Target, the multifunctional methyltransferase subunit TRM112-like protein: MKLLTHNMLTSKCMKVVTVGYPLGINASDVRVSEVDFNPDFVAKIIPKVDWNVLYNAAQSIGQLEGLPKDVVENYENDHEFLKKAHHALLEIDIINGELICPETGRKFPINNGIPNLLLNEDEV

Starting design, a 76-residue minibinder: QKYLVFQIQPFRVSKKAAKILRNKFKKVKKEAKKGLTAEQVFKKLENAFLDNLFNHVHEKDDGEVSFSAKVPIPNQ

Folding the sequences together gives this model.
Amino acid sequence: MKLLTHNMLTSKCMKVVTVGYPLGINASDVRVSEVDFNPDFVAKIIPKVDWNVLYNAAQSIGQLEGLPKDVVENYENDHEFLKKAHHALLEIDIINGELICPETGRKFPINNGIPNLLLNEDEV
Amino acid sequence: QKYLVFQIQPFRVSKKAAKILRNKFKKVKKEAKKGLTAEQVFKKLENAFLDNLFNHVHEKDDGEVSFSAKVPIPNQ
């Protein structure tokens, strides 16, 4: 699972959940792989993501790698910043670990890069 | 009955992007009824979401959408 995907996911589908964002995340196995850098795409995506959620997720899995805590001024022209954002959003893949509902503490295992977001009928 | 859930918080996109993504989610739900695993369904939903962002990020963000896909999965 990519951190871009994590940034968007909620557990709000659960019947008992009112605020299911952000999901907690633990990683036991992380894969880093090169993805072709597209600075225009990254620059357009940054305003769509919750940056604090991205930073905290990267920190919690030990994958900050110099990711700035805040979006820098004039970031669209800062290719070093865009490369760090690109790496965090797209090049980090959580292979094994868990997602955690922030409200209930319910854990959803991540196996082989796939979060098991399976719910019973009575939970939805 | 179990459901695979793919629920995305609200975000700004183009109206065109939103319509295309909702239609892709409907197609994945139909495919799932033909016997996809939960793993296959999640990967198809994630890929549909990411491809939609890549293909439409340059369009005017004239809408806001949240997406929810609740896909019935055979008992596991």

The binder's first strand forms backbone hydrogen bonds with target Leu117, Leu119 and Thr10. Its second helix lies across a largely hydrophobic surface, running from target Ile114 and Pro115 past Thr5, Leu4 and Met8 to Phe41 and Ile45. Beyond that helix, binder Asp61 makes a salt bridge with target Lys48.

All structures and outcomes here are computed predictions, untested by experiment. Each mutant is made from the current lead, initially the starting design, and compared with it.

## Mutant 1

Q: What does V5Y + I73F do by putting aromatic rings on two binder strands?

A: Computed binding is about unchanged, and the starting design stays. Binder Tyr5 keeps valine's contacts with target Cys13 and Leu119 and its backbone bond to Leu117. It also reaches target Val124, which binder Lys70 lets go. Binder Phe73 rests on target Leu118 as isoleucine does, so the rings largely repeat existing contacts.

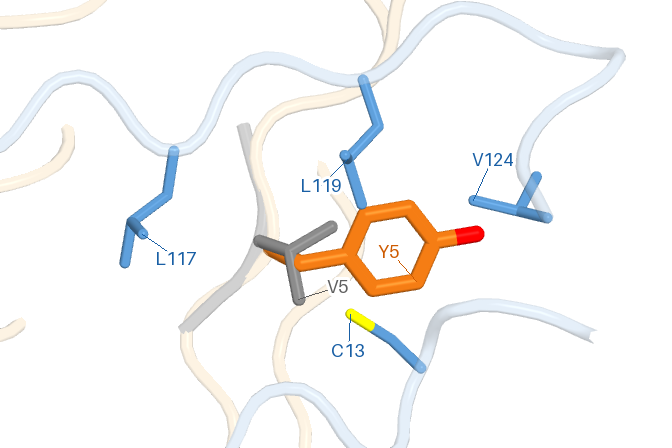
V5Y, with the old side chain gray, the new one orange, and target Cys13, Leu117, Leu119 and Val124 blue. These views use one predicted model apiece and draw its polar contacts as dashes; the discussion ignores those that don't recur across predictions.

## Mutant 2

Q: How does K2M + L53V, in the first strand and second helix, compare?

A: It scores about level and is not kept. Binder Met2 lies against target Leu118, Leu119 and Asn120, where lysine only grazes the last two. The smaller binder Val53 still reaches target Phe41 and Ile45. The extra strand packing brings the pair no net benefit.

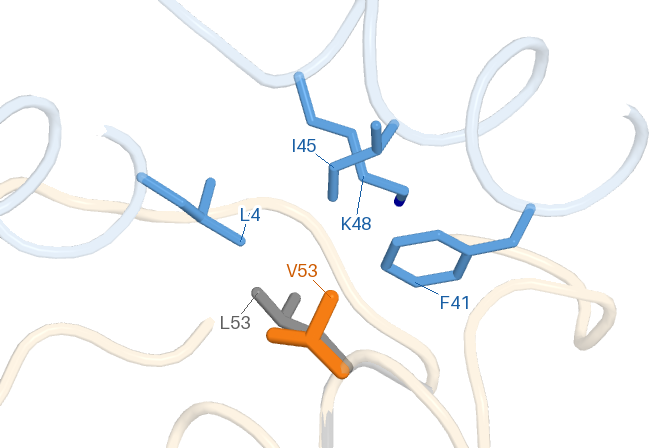
L53V among target Leu4, Phe41, Ile45 and Lys48.

## Mutant 3

Q: What follows from E46Y + F54N, both on the second helix?

A: Computed binding goes down, so both are dropped. Binder Tyr46 retains the hydrogen bond to target Thr5, and binder Asn54 still meets target Phe41. However, binder Phe42 loses target Leu117, and binder Leu50 loses target Leu4. A small amide may cover the target's ring poorly, or tyrosine may shift the helix; neither effect is isolated.

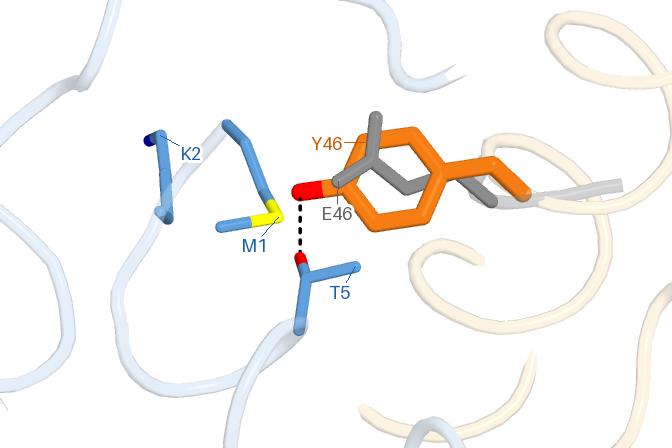
E46Y beside target Met1, Lys2 and Thr5.

## Mutant 4

Q: How do two positive charges on the first strand, V5K + F6R, fare?

A: The prediction hardly moves, and the current lead stays. Binder Lys5 gives up target Leu117 and Leu119 but bonds to the backbone of Cys13 and touches Val124. Binder Arg6 loses phenylalanine's contact with target Leu9. New contacts, including binder Phe11 on target Met8, may offset these losses.

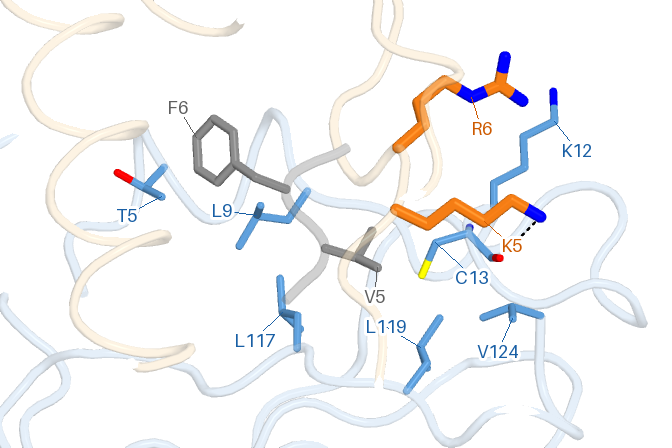
V5K + F6R near target Leu9, Cys13, Leu117, Leu119 and Val124.

## Mutant 5

Q: What happens when F42I trades a ring on the second helix for a branched chain?

A: The mutant comes out about even and is set aside. Binder Ile42 holds target Ile114 and Pro115 but no longer reaches Leu117. A smaller hydrophobic group appears sufficient against this target loop.

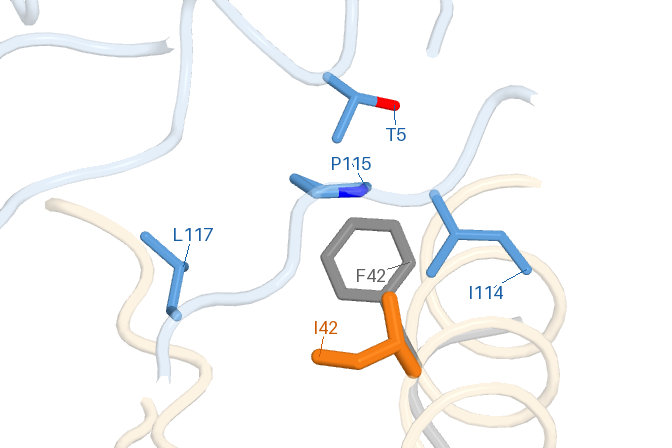
F42I facing target Ile114, Pro115 and Leu117.

## Mutant 6

Q: What is the effect of H58K, in the loop after the second helix?

A: Computed binding holds steady, and histidine stays. Binder His58 only brushes target Lys44, and lysine in its place finds no lasting partner. Binder Asp61 gains a salt bridge to target Lys44, without evident benefit at this edge of the site.

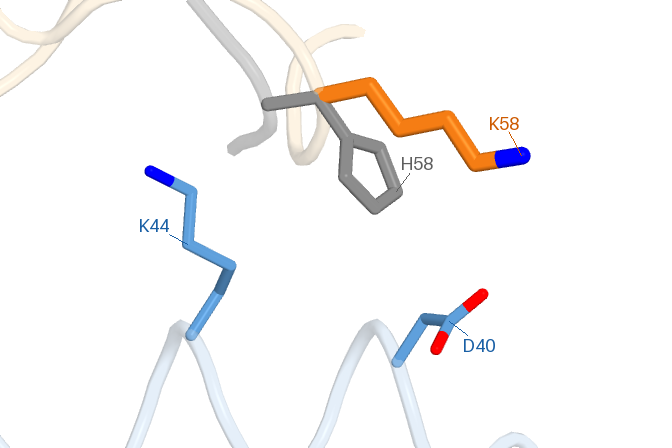
H58K near target Asp40 and Lys44.

## Mutant 7

Q: How does the second helix respond to L53Y?

A: It scores about the same, so leucine remains. Binder Tyr53 keeps target Ile45 and exchanges Phe41 for Leu4 and Lys48. The patch seems broad enough to accept a ring, with one set of contacts substituting for another.

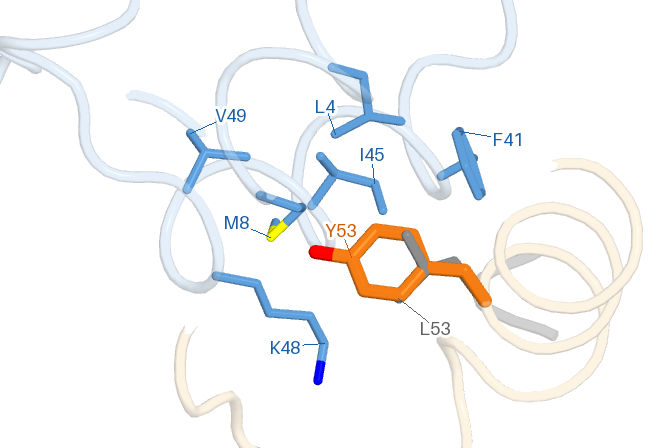
L53Y among target Leu4, Phe41, Ile45 and Lys48.

## Mutant 8

Q: I8Y + F42V enlarges a strand residue and shrinks a helix residue. What results?

A: This is a poorer predicted binder and is dropped. Binder Tyr8 adds target Leu9 to isoleucine's contact with Met8. Binder Val42 keeps target Ile114 and Pro115 but loses Leu117. F42I loses that contact harmlessly, which casts suspicion on the tyrosine, though this pair cannot settle the matter.

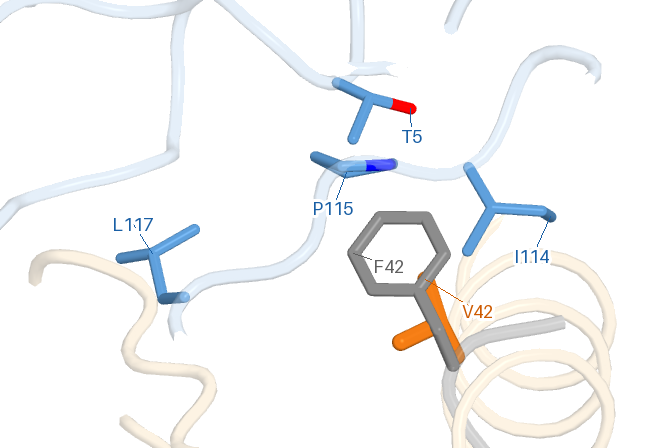
F42V facing target Ile114, Pro115 and Leu117.

## Mutant 9

Q: What does I8Y do alone?

A: The replacement is computed to be unfavorable and is not kept. Binder Tyr8 again touches target Met8 and Leu9. Binder Gln9 gains a bond to the backbone of target Asn7, while binder Phe42 slips off target Leu117. Tyrosine is thus enough to cause a decline despite its added contact, perhaps because the ring is too bulky for this spot.

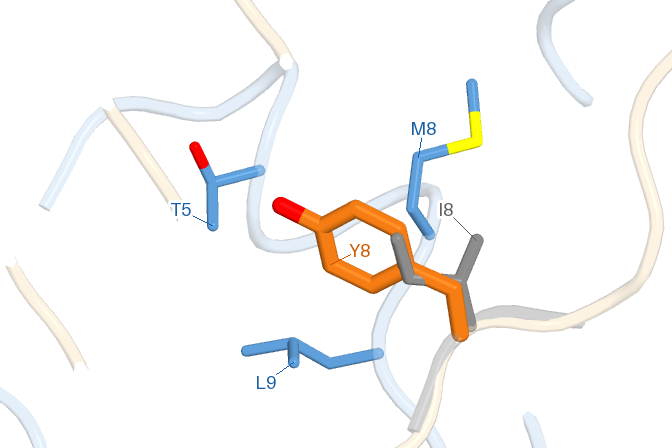
I8Y against target Thr5, Met8 and Leu9.

## Mutant 10

Q: Does the change of branching in L53I matter?

A: Computed binding is essentially the same, and the current lead stands. Binder Ile53 sits on target Phe41 and Ile45 just as leucine does. With valine and tyrosine also tolerated, this helix position seems to accept many shapes of nonpolar surface.

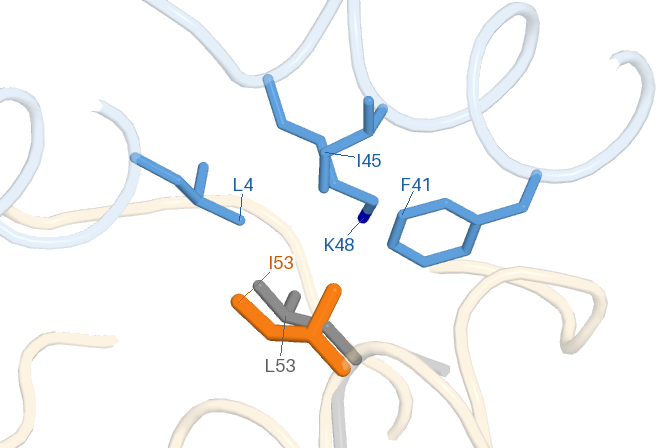
L53I among target Leu4, Phe41, Ile45 and Lys48.

## Mutant 11

Q: What comes of F49S, which puts a small polar residue on the second helix?

A: Computed binding goes up, and this mutant becomes the current lead. Binder Phe49 rests on target Met8, which serine scarcely reaches. Meanwhile, binder Lys2 takes over from Ala38 in contacting target Leu118. These contacts do not explain the gain.

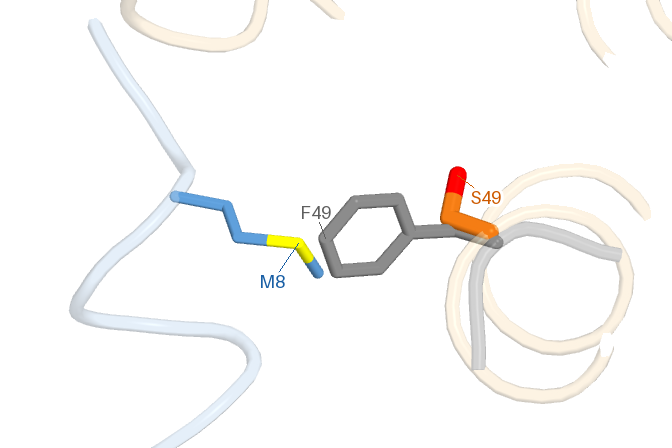
F49S next to target Met8.

## Mutant 12

Q: With binder Ser49 in place, how does I8F + E39I fare?

A: It scores far below the current lead and is discarded. Binder Phe8 touches target Met8 and now Leu9, but its neighbors suffer: binder Phe6 loses target Leu9, and binder Gln7 stops packing against target Cys13. Binder Ile39 meets target Ile114 as glutamate does. Crowding by the ring would agree with I8Y, although removing the charge may also contribute.

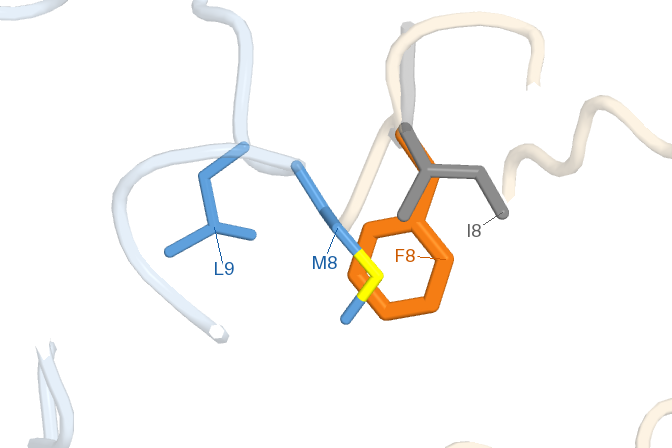
I8F against target Met8 and Leu9.

## Mutant 13

Q: What does A38K + F54Y do at opposite ends of the second helix?

A: It comes out ahead in the prediction, and both replacements are carried forward. Binder Tyr54 preserves the ring contact with target Phe41 and adds a hydrogen bond to target Asn38. Binder Lys38, like alanine, only skims target Asn116 and Leu118. The new hydroxyl offers a plausible explanation, but neither replacement is tested alone.

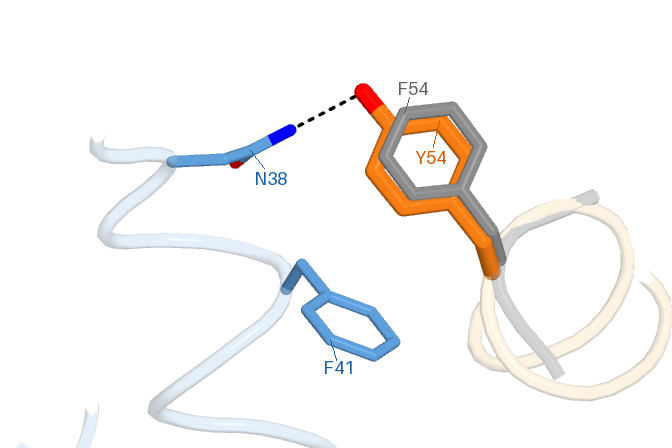
F54Y beside target Asn38 and Phe41.

## Mutant 14

Q: I8L + S49F reshapes a strand residue and restores a ring to the helix. How does it compare?

A: It is a better predicted binder and becomes the current lead. Binder Leu8 contacts target Leu9 as well as Met8, and binder Phe49 covers target Leu4 and Met8, where serine offers almost nothing. Binder Phe6 also gains target Thr5. Leucine may fill this space without a ring's bulk. Since removing binder Phe49 helps in an earlier background, its return cannot be assumed to help here, and the gain belongs to the pair.

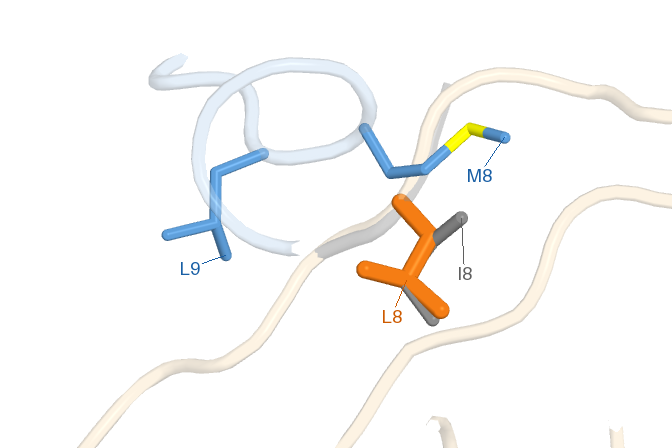
I8L against target Met8 and Leu9.

## Mutant 15

Q: What happens with two loop replacements, Q9R + V57G?

A: The mutant scores about level and is not adopted. Binder Arg9 keeps the backbone bond to target Met8 and adds hydrogen bonds to target Asn7, Tyr21 and the Lys48 backbone. Binder Gly57 gives up most of valine's contact with target Phe41, Lys44 and Lys48. A gain in one loop may cancel a loss in the other.

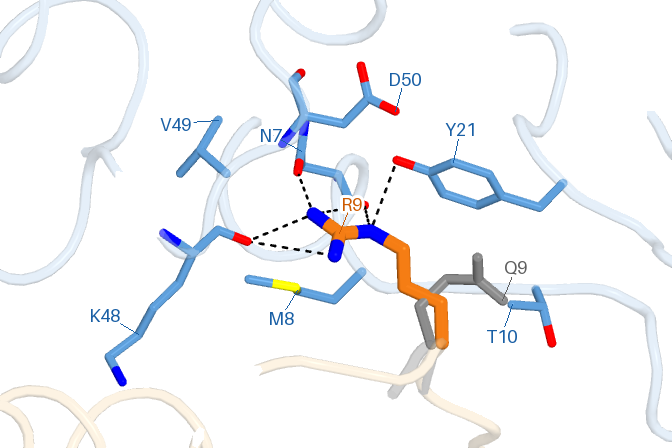
Q9R among target Asn7, Met8, Tyr21 and Lys48.

## Mutant 16

Q: What does Q1S do at the binder's N terminus?

A: Computed binding barely shifts, and glutamine stays. Binder Ser1 loses the packing against target Glu121 but keeps the backbone hydrogen bond to it. That bond needs no particular side chain, which may explain the tolerance.

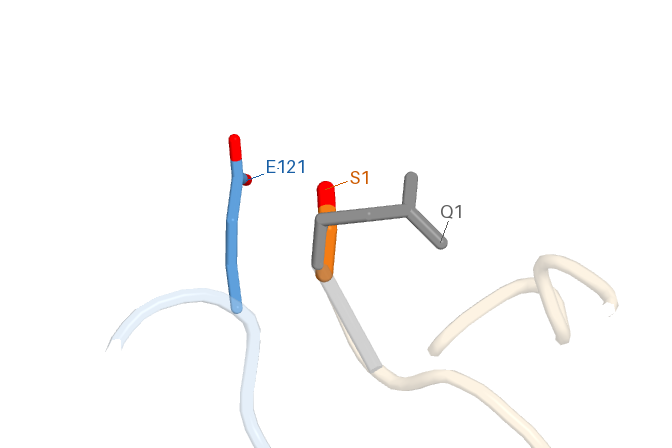
Q1S beside target Glu121.

## Mutant 17

Q: How does F6I + E39H, on the first strand and second helix, turn out?

A: Computed binding goes down sharply, and neither is kept. Binder Phe6 lies on target Thr5 and Leu9, whereas isoleucine only grazes Leu9. Along the strand, binder Lys2 loses target Leu118 and Asn120. Binder His39 keeps target Ile114 and adds a bond to the backbone of target Asn112. A loosened strand could be responsible, as could the missing glutamate, also absent from I8F + E39I.

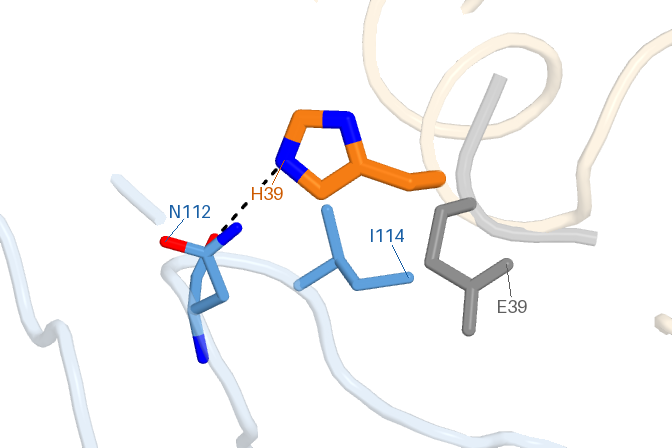
E39H beside target Asn112 and Ile114.

## Mutant 18

Q: What is the effect of adding two hydroxyls with L4Y + K38S?

A: The prediction is roughly a tie, so the current lead remains. On the strand, binder Tyr4 keeps target Leu117, adds Leu118 and bonds to the backbone of Pro115. On the helix, binder Ser38 touches target Leu118 in place of Asn116. Binder Lys2 loses target Leu118 and Asn120, so the contacts seem mainly redistributed.

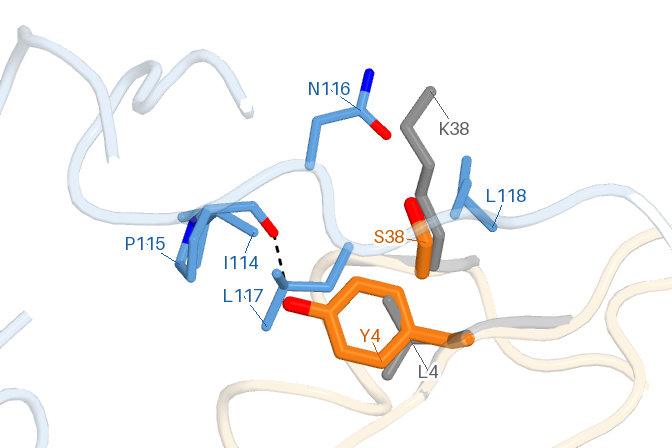
L4Y + K38S near target Pro115, Asn116, Leu117 and Leu118.

## Mutant 19

Q: What follows from Y3F + F6D, both on the first strand?

A: It comes out far behind in the prediction and is dropped. Neither new residue holds on to the target. Binder position 3 loses target Glu121, Val124 and the backbone bond to Leu119, while position 6 loses target Thr5 and Leu9. The backbone bond from binder Gln1 to target Glu121 also goes, suggesting that the strand peels away. Aspartate may suit this nonpolar spot badly, but arginine is tolerated there in V5K + F6R, so losing the ring is not a sufficient explanation. The missing tyrosine hydroxyl may matter too.

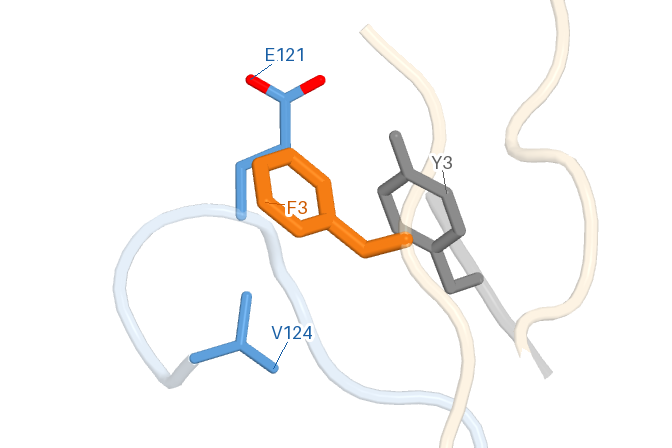
Y3F near target Glu121 and Val124, with the old binder laid onto the new pose.

## What the predictions favor

The best design overall is mutant 14: QKYLVFQLQPFRVSKKAAKILRNKFKKVKKEAKKGLTKEQVFKKLENAFLDNLYNHVHEKDDGEVSFSAKVPIPNQ

It carries I8L + A38K + F54Y, with binder position 49 back at phenylalanine. It scores far above the starting design, and its interface is predicted with confidence.

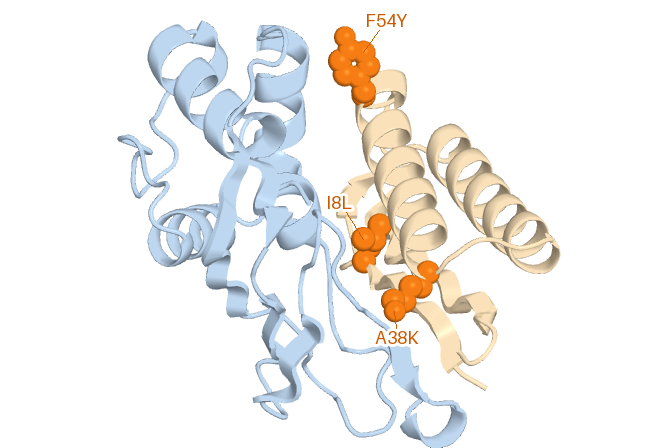
The final complex, with the target pale blue, the binder pale orange and side chains that differ from the start as orange spheres.

The predictions favor a binder strand that hydrogen bonds along the target's backbone, from Glu121, Leu119 and Leu117 across to Thr10 and Met8. The best design supports it with binder Tyr3, Val5 and Phe6, and places a medium aliphatic side chain, Leu8, against target Met8 and Leu9.

On the helix, they favor hydrophobic residues at binder position 42, facing target Ile114 and Pro115, and position 53, near target Phe41, with some freedom of size. Binder Tyr54, favorable together with Lys38, offers a ring to target Phe41 and a hydroxyl to target Asn38. The preference at binder position 49 remains unresolved.

The clearest thing to avoid is an aromatic ring at binder position 8. It is also prudent to keep binder Tyr3, Phe6, Glu39, Glu46 and a ring at position 54, although that evidence comes from paired replacements. Binder positions 1 and 58 tolerate the changes tried, and extra contacts alone do not reliably raise predicted binding.